# Fitting a minibinder to Spore coat protein F

A tyrosine, offering both a ring to pack against and a hydroxyl to hydrogen-bond with, sits amid the mostly helical site on our target, Spore coat protein F from Eubacteriales.

Target sequence: MSQFSDLDMLYDYEKDASSAAMGYMTLATRSHHGDLRQIYLRLANEATNAHSKVSKLINQSGGIA

Starting 94-residue binder: MLEEIIKAFKNNSLVKIFIKVHDIAQKILPENKDPSQLEEFEKFIEAVIEAIEEYMKSQKERFKKNKEAAEIYQKFYQNLIKALKEIIEIVKKS

In silico complex, binder last:
Amino acid sequence: MSQFSDLDMLYDYEKDASSAAMGYMTLATRSHHGDLRQIYLRLANEATNAHSKVSKLINQSGGIA
Amino acid sequence: MLEEIIKAFKNNSLVKIFIKVHDIAQKILPENKDPSQLEEFEKFIEAVIEAIEEYMKSQKERFKKNKEAAEIYQKFYQNLIKALKEIIEIVKKS
């Protein structure tokens, strides 16, 4: 309900998306099968896009991202 | 098993789950002719997908409070479900 509750959710998601993006890129560089590597690259790209969108929402809500 | 997977999501362990998925897939791919290993892998992936769906359900009230953030969250997890299904298909076709 409060602005702080919304920011807590956004910060949680920002951390999840950032961690996921780095993890998926690591999997991509370790993958020997091209089709698996492409899935991990796509997931990393999608996670960084999600991170960017959440960072904008945090900034719009008066937070710092 | 489902509860353990849900706990991993809450502890920011999603990447650890995908590391395990990747390790199993890599072991099956080069010499994948063992139906019981494939069946176990499929069951594991199905449990992960079910855990993602249960986690999204548990977040329903938070999603109502902020629809813009909810759409980003839901897409993020739907992308994971799609990827898990694609990994199964790659392993089965090997």

All structures and binding effects here are computed predictions, and none is measured. The tyrosine is target Tyr24, and the binder meets it and its surroundings mainly through helices 2 and 4. Each mutant alters the baseline, the best binder so far, and is compared with it.

## His22 to Val, Glu86 to Gly

What happens when two polar side chains shrink? Binding is predicted to be severely impaired. Val22 keeps His22's packing against target Leu27 and Tyr40 but loses Ser31 and the Tyr40 hydrogen bond, while Gly86 gives up a salt bridge to target Arg42. The baseline stays.

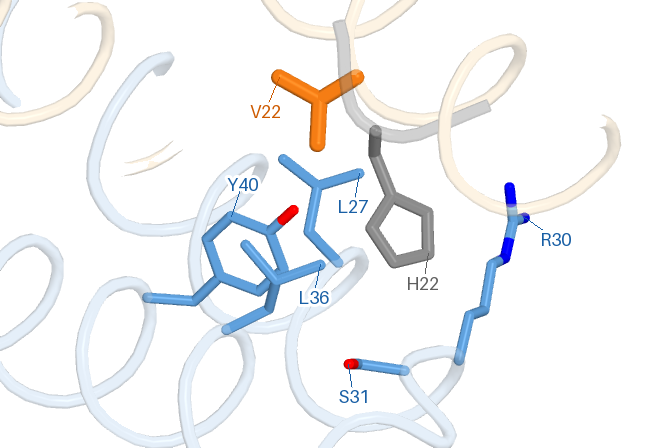
His22 to Val near target Leu27, Ser31 and Tyr40, with the old side chain gray, the new orange and the target's residues blue. In every panel, a dashed line is a polar contact in that particular model; the description keeps to bonds found in a majority of the models.

## Phe76 to Ile, Leu80 to Lys, Ala83 to Leu, Glu86 to Met

What about resurfacing helix 4? This is predicted to impair binding. Leu83 reaches more of the target, but Lys80 and the binder's Phe18 no longer pack against target Tyr24 and Leu43. Lysine may suit this largely hydrophobic patch poorly.

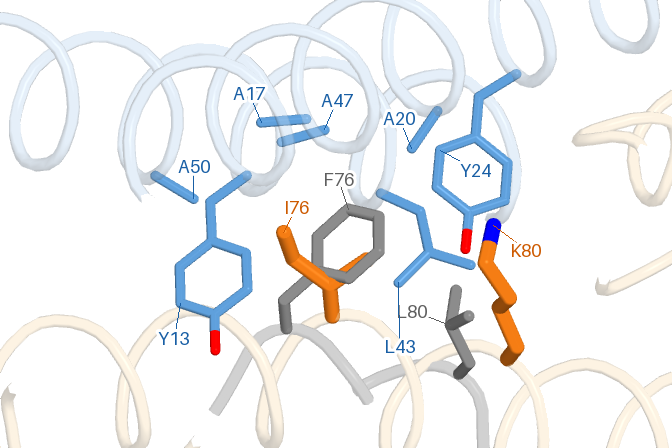
Phe76 to Ile and Leu80 to Lys near target Tyr24 and Leu43.

## Ile72 to Val, Tyr73 to Thr, Phe76 to Val, Leu80 to Ile

And four beta-branched replacements? Predicted binding hardly changes, so the baseline stands. Helix 4 sheds contacts, including target Ala50 and Val54, but a new hydrogen bond from binder Asn12 to target Asp16 may partly compensate.

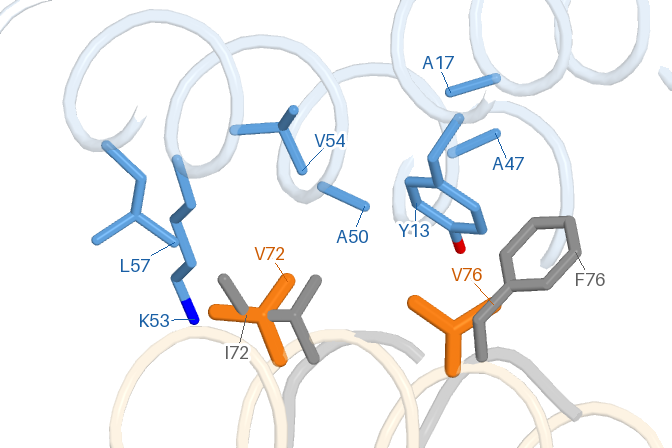
Ile72 to Val and Phe76 to Val near target Tyr13 and Lys53.

## Tyr73 to Ile, Glu86 to Tyr

What if the tyrosine moves along helix 4? The pair is predicted to impair binding. Ile73 still meets target Tyr13, while Tyr86 trades the salt bridge with target Arg42 for packing against Ile39. Neither mutation can be blamed alone.

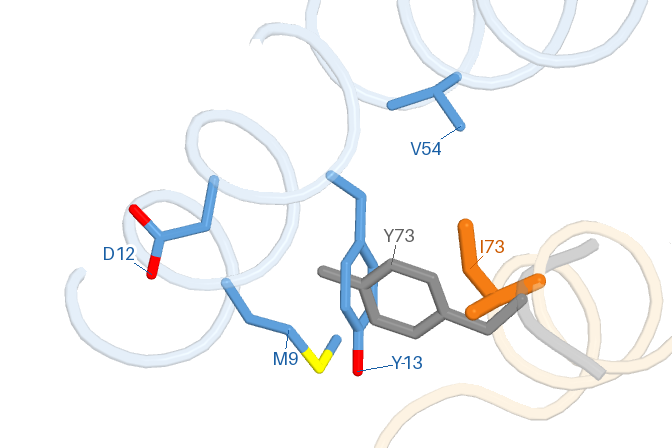
Tyr73 to Ile near target Tyr13.

## Val15 to Thr, Phe18 to Tyr, Glu68 to Tyr, Ala83 to Gly

How do three hydroxyls and a glycine fare? They are predicted to impair binding. Thr15 gains hydrogen bonds to target Ser19, but binder positions 80 and 83 lose their packing against target Leu43. Glycine may also destabilize the helix.

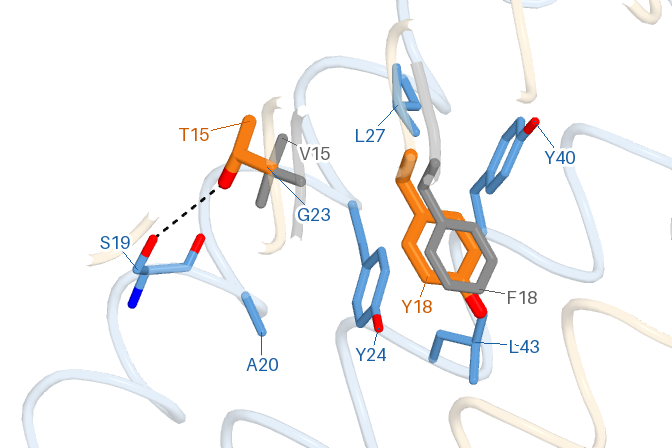
Val15 to Thr and Phe18 to Tyr near target Ser19 and Tyr24.

## Leu14 to Ile, Lys65 to Gln

Do residues that only graze the target matter? These mutations are predicted to improve binding, and both enter the baseline. Ile14 remains marginal, whereas Gln65, in a loop, hydrogen-bonds to target Ser5 and Asp6, a possible source of the gain.

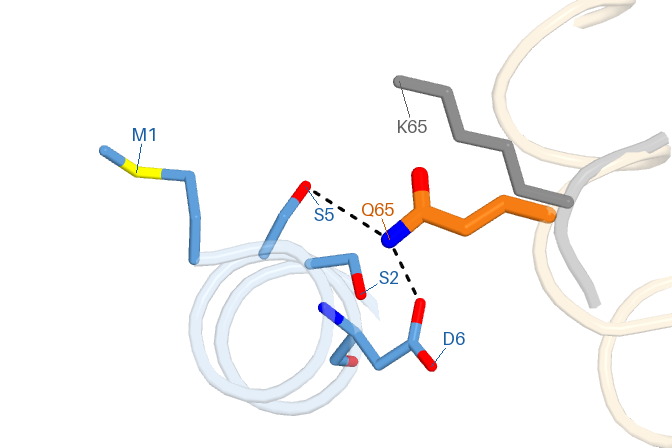
Lys65 to Gln near target Ser5 and Asp6.

## Phe18 to Tyr, Ala69 to Val

What do two small enlargements do? They are predicted to impair binding greatly. Tyr18 retains target Tyr24 and Leu43, and Val69 settles against Leu10 and Tyr13, but the binder's loop loses target Ser5 and Met9. The contacts scarcely explain so large an effect.

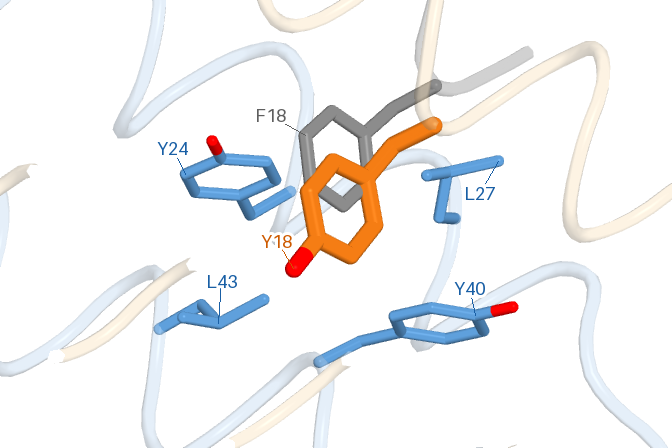
Phe18 to Tyr near target Tyr24 and Leu43.

## Asn12 to Gly, Gln26 to Glu, Gln65 to Gly, Leu80 to Glu

What about two glycines and two glutamates? Predicted binding stays level, and none is kept. Glu26 hydrogen-bonds to the target's His32 backbone and Glu80 to its Tyr24, perhaps offsetting the hydrogen bonds lost with Gln65.

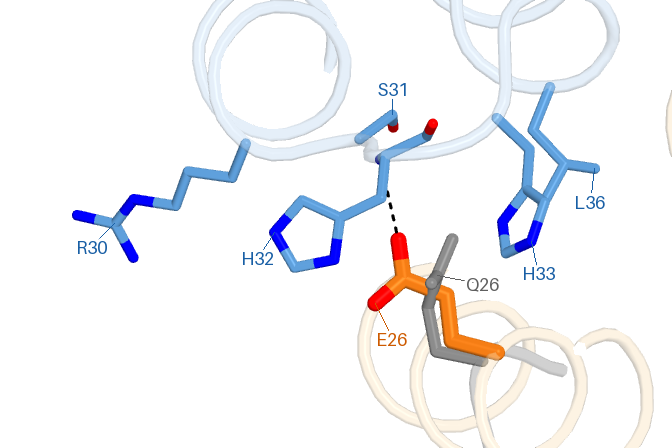
Gln26 to Glu near target His32.

## Ala69 to Leu, Ile87 to Leu

How are two new leucines received? The prediction is impaired binding. Leu69 packs against target Met9, Leu10, Tyr13 and Leu57, which alanine only brushes, and position 87 keeps its partners. The binder's loop again loses target Ser5 and Met9, which may outweigh the added packing.

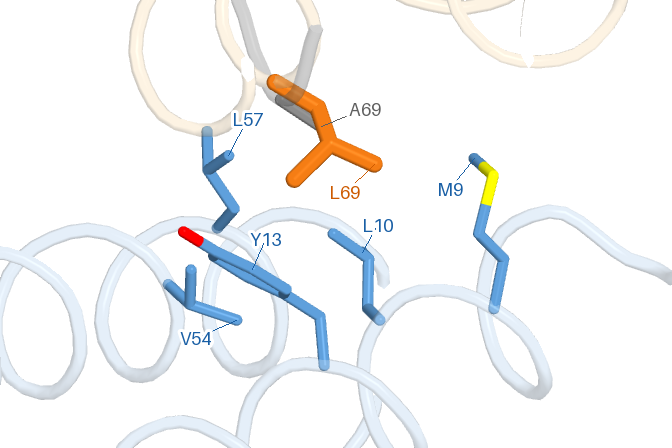
Ala69 to Leu near target Met9, Leu10 and Tyr13.

## Gln26 to Glu, Phe76 to Leu, Asn79 to Ala, Leu80 to Glu

What if the glutamates return in different company? This mutant is predicted to improve binding and becomes the baseline. The hydrogen bonds to target His32 and Tyr24 reappear, now with Gln65 intact. Leu76 leaves target Ala17 and Ala20 for Glu46, whose hydrogen bond with binder Asn79 is gone. The four mutations share the credit.

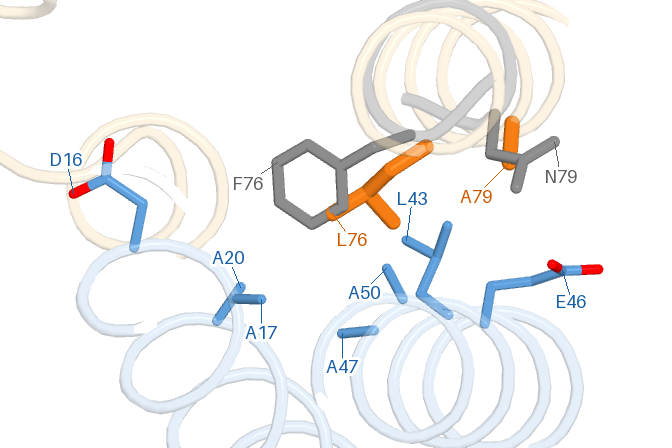
Phe76 to Leu and Asn79 to Ala near target Glu46 and Ala47.

## Gln65 to Asn, Glu68 to Asp, Ala69 to Leu, Tyr73 to Ser

How does Leu69 fare among smaller neighbors? Binding is predicted to improve, and all four mutations are carried forward. Leu69 adds target Met9 and Leu10 to alanine's Tyr13 contact, Asp68 keeps Leu57, and Asn65 forfeits the loop's hydrogen bonds. Ser73, one turn away, may make room for the leucine.

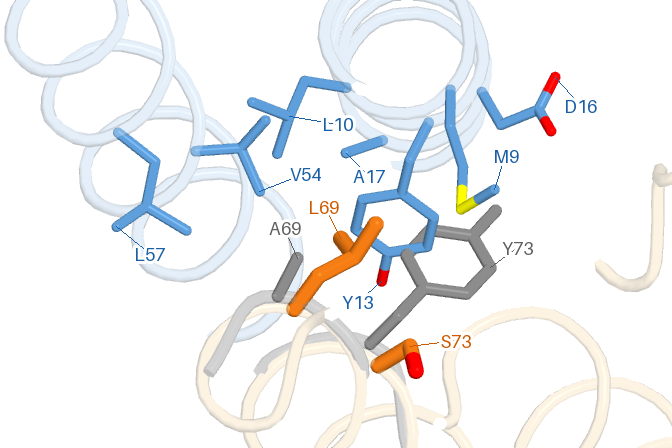
Ala69 to Leu and Tyr73 to Ser near target Leu10 and Tyr13.

## Asp68 to Asn, Glu80 to Gln, Lys82 to Leu, Ile90 to Val

What comes of removing three charges and a methyl group? Predicted binding is much the same, and the baseline holds. Val90 loses target Ile39, while Gln80 preserves the hydrogen bond to target Tyr24, suggesting that this contact needs no charge.

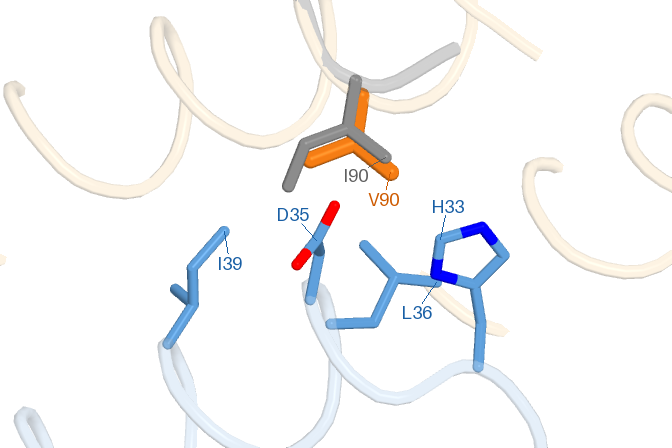
Ile90 to Val near target Leu36 and Ile39.

## Leu29 to Phe, Ala83 to Pro

What do two new rings bring? They are predicted to impair binding. Phe29 adds target Leu36 and Pro83 keeps Leu43, so contacts offer no explanation. Proline, lacking a backbone NH, may strain helix 4.

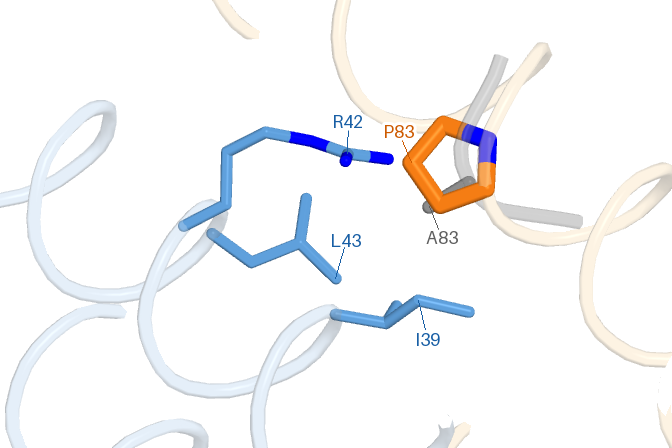
Ala83 to Pro near target Leu43.

## Asn12 to Gly, Asn32 to Gly, Phe63 to Tyr, Asn66 to Leu

What if mostly loop residues change? Binding is predicted to hold steady, and nothing is adopted. The glycines replace residues with little target contact, Tyr63 keeps target Met9, and Leu66 picks up Asp6 and Met9.

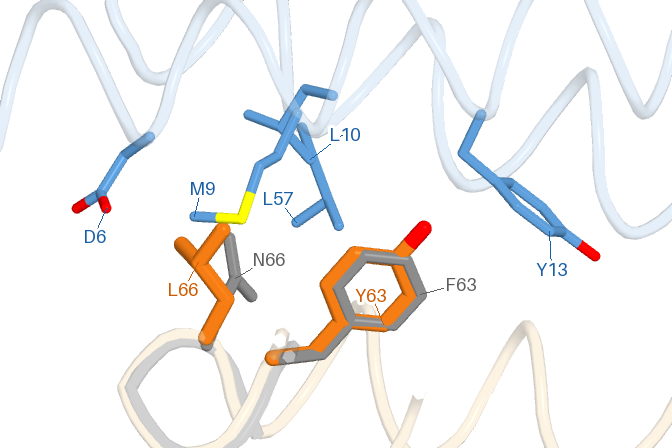
Phe63 to Tyr and Asn66 to Leu near target Asp6 and Met9.

## Phe63 to Tyr, Asn66 to Leu

And without the glycines? Predicted binding again matches the baseline, which stays. The same contacts with target Asp6 and Met9 form, so the glycines apparently mask no benefit.

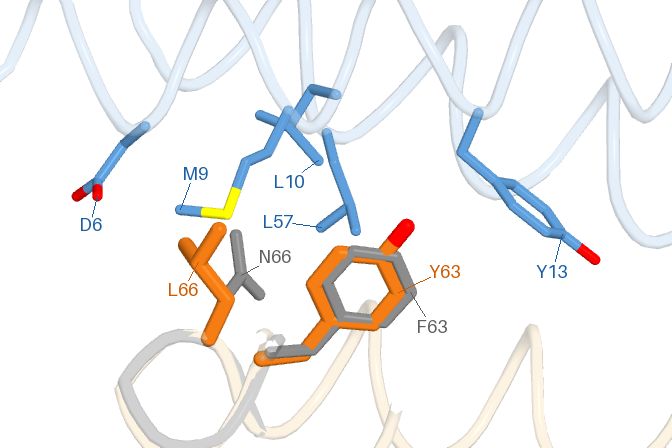
Phe63 to Tyr and Asn66 to Leu beside target Asp6, Met9 and Leu10.

## Leu76 to Phe, Ala79 to Leu, Glu86 to Gly, Ile87 to Val

Does redistributing bulk along helix 4 matter? Little change in binding is predicted, and the baseline remains. Phe76 adds target Tyr24 and Leu43, and Leu79 rests on Glu46, possibly making up for the lost salt bridge to target Arg42.

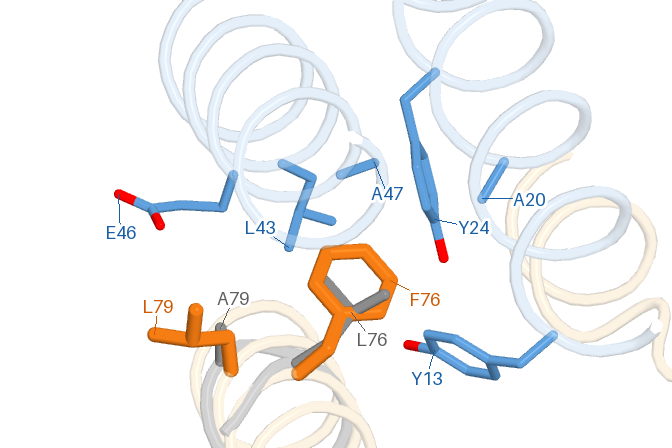
Leu76 to Phe and Ala79 to Leu near target Tyr24, Leu43 and Glu46.

## Pro30 to Asp, Asn66 to Leu

What about altering two separate loops? The predicted effect on binding is neutral, so neither mutation is kept. Asp30 gains a hydrogen bond to target His33 and Leu66 again meets Asp6 and Met9, showing that extra contacts need not pay.

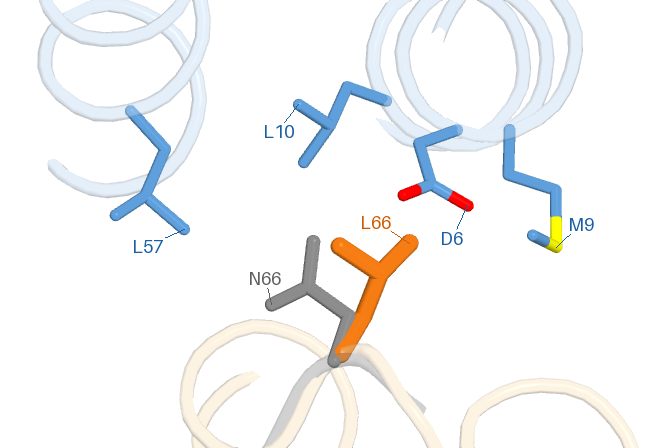
Asn66 to Leu near target Asp6 and Met9.

## What this target wants

The best design carries Leu14 to Ile, Gln26 to Glu, Lys65 to Asn, Glu68 to Asp, Ala69 to Leu, Tyr73 to Ser, Phe76 to Leu, Asn79 to Ala and Leu80 to Glu. It is predicted to bind far better than the start, with a confidently modelled interface.

Final sequence: MLEEIIKAFKNNSIVKIFIKVHDIAEKILPENKDPSQLEEFEKFIEAVIEAIEEYMKSQKERFKNNKDLAEISQKLYQAEIKALKEIIEIVKKS

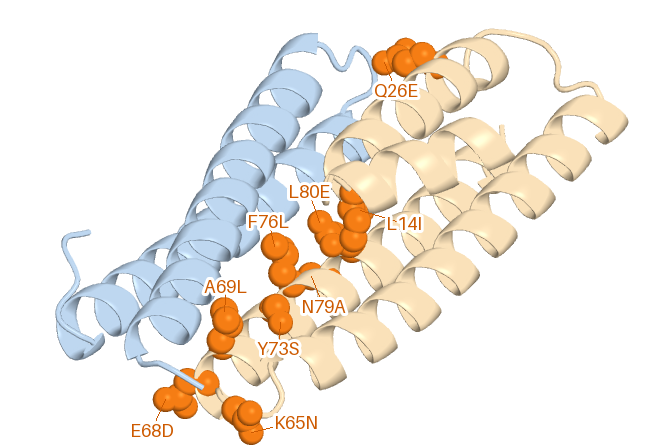
The final complex, with the target pale blue, the binder pale orange and side chains that differ from the start as orange spheres.

The predictions favor hydrophobic packing supported by well-placed hydrogen bonds, though every mutant combines mutations, so single-position lessons are inferences. Around target Tyr24 and Leu43, they favor nonpolar Val15, Phe18 and Ala83, with Glu or Gln at binder position 80 to bond to the tyrosine. Helix 2 supplies His22 for target Tyr40 and Glu26 for the target's His32 backbone.

Along helix 4, the predictions favor Leu69 against target Met9, Leu10 and Tyr13 when its neighbors are small, and hydrophobic side chains at 72, 76, 87 and 90. Binder Arg62 and Glu86 pair with target Asp12 and Arg42, although each bridge is lost in one mutant without a net predicted cost. The choices to avoid, seen only in mutants with impaired predicted binding, include Tyr at 18, Val at 22, Lys at 80, and Gly or Pro at 83.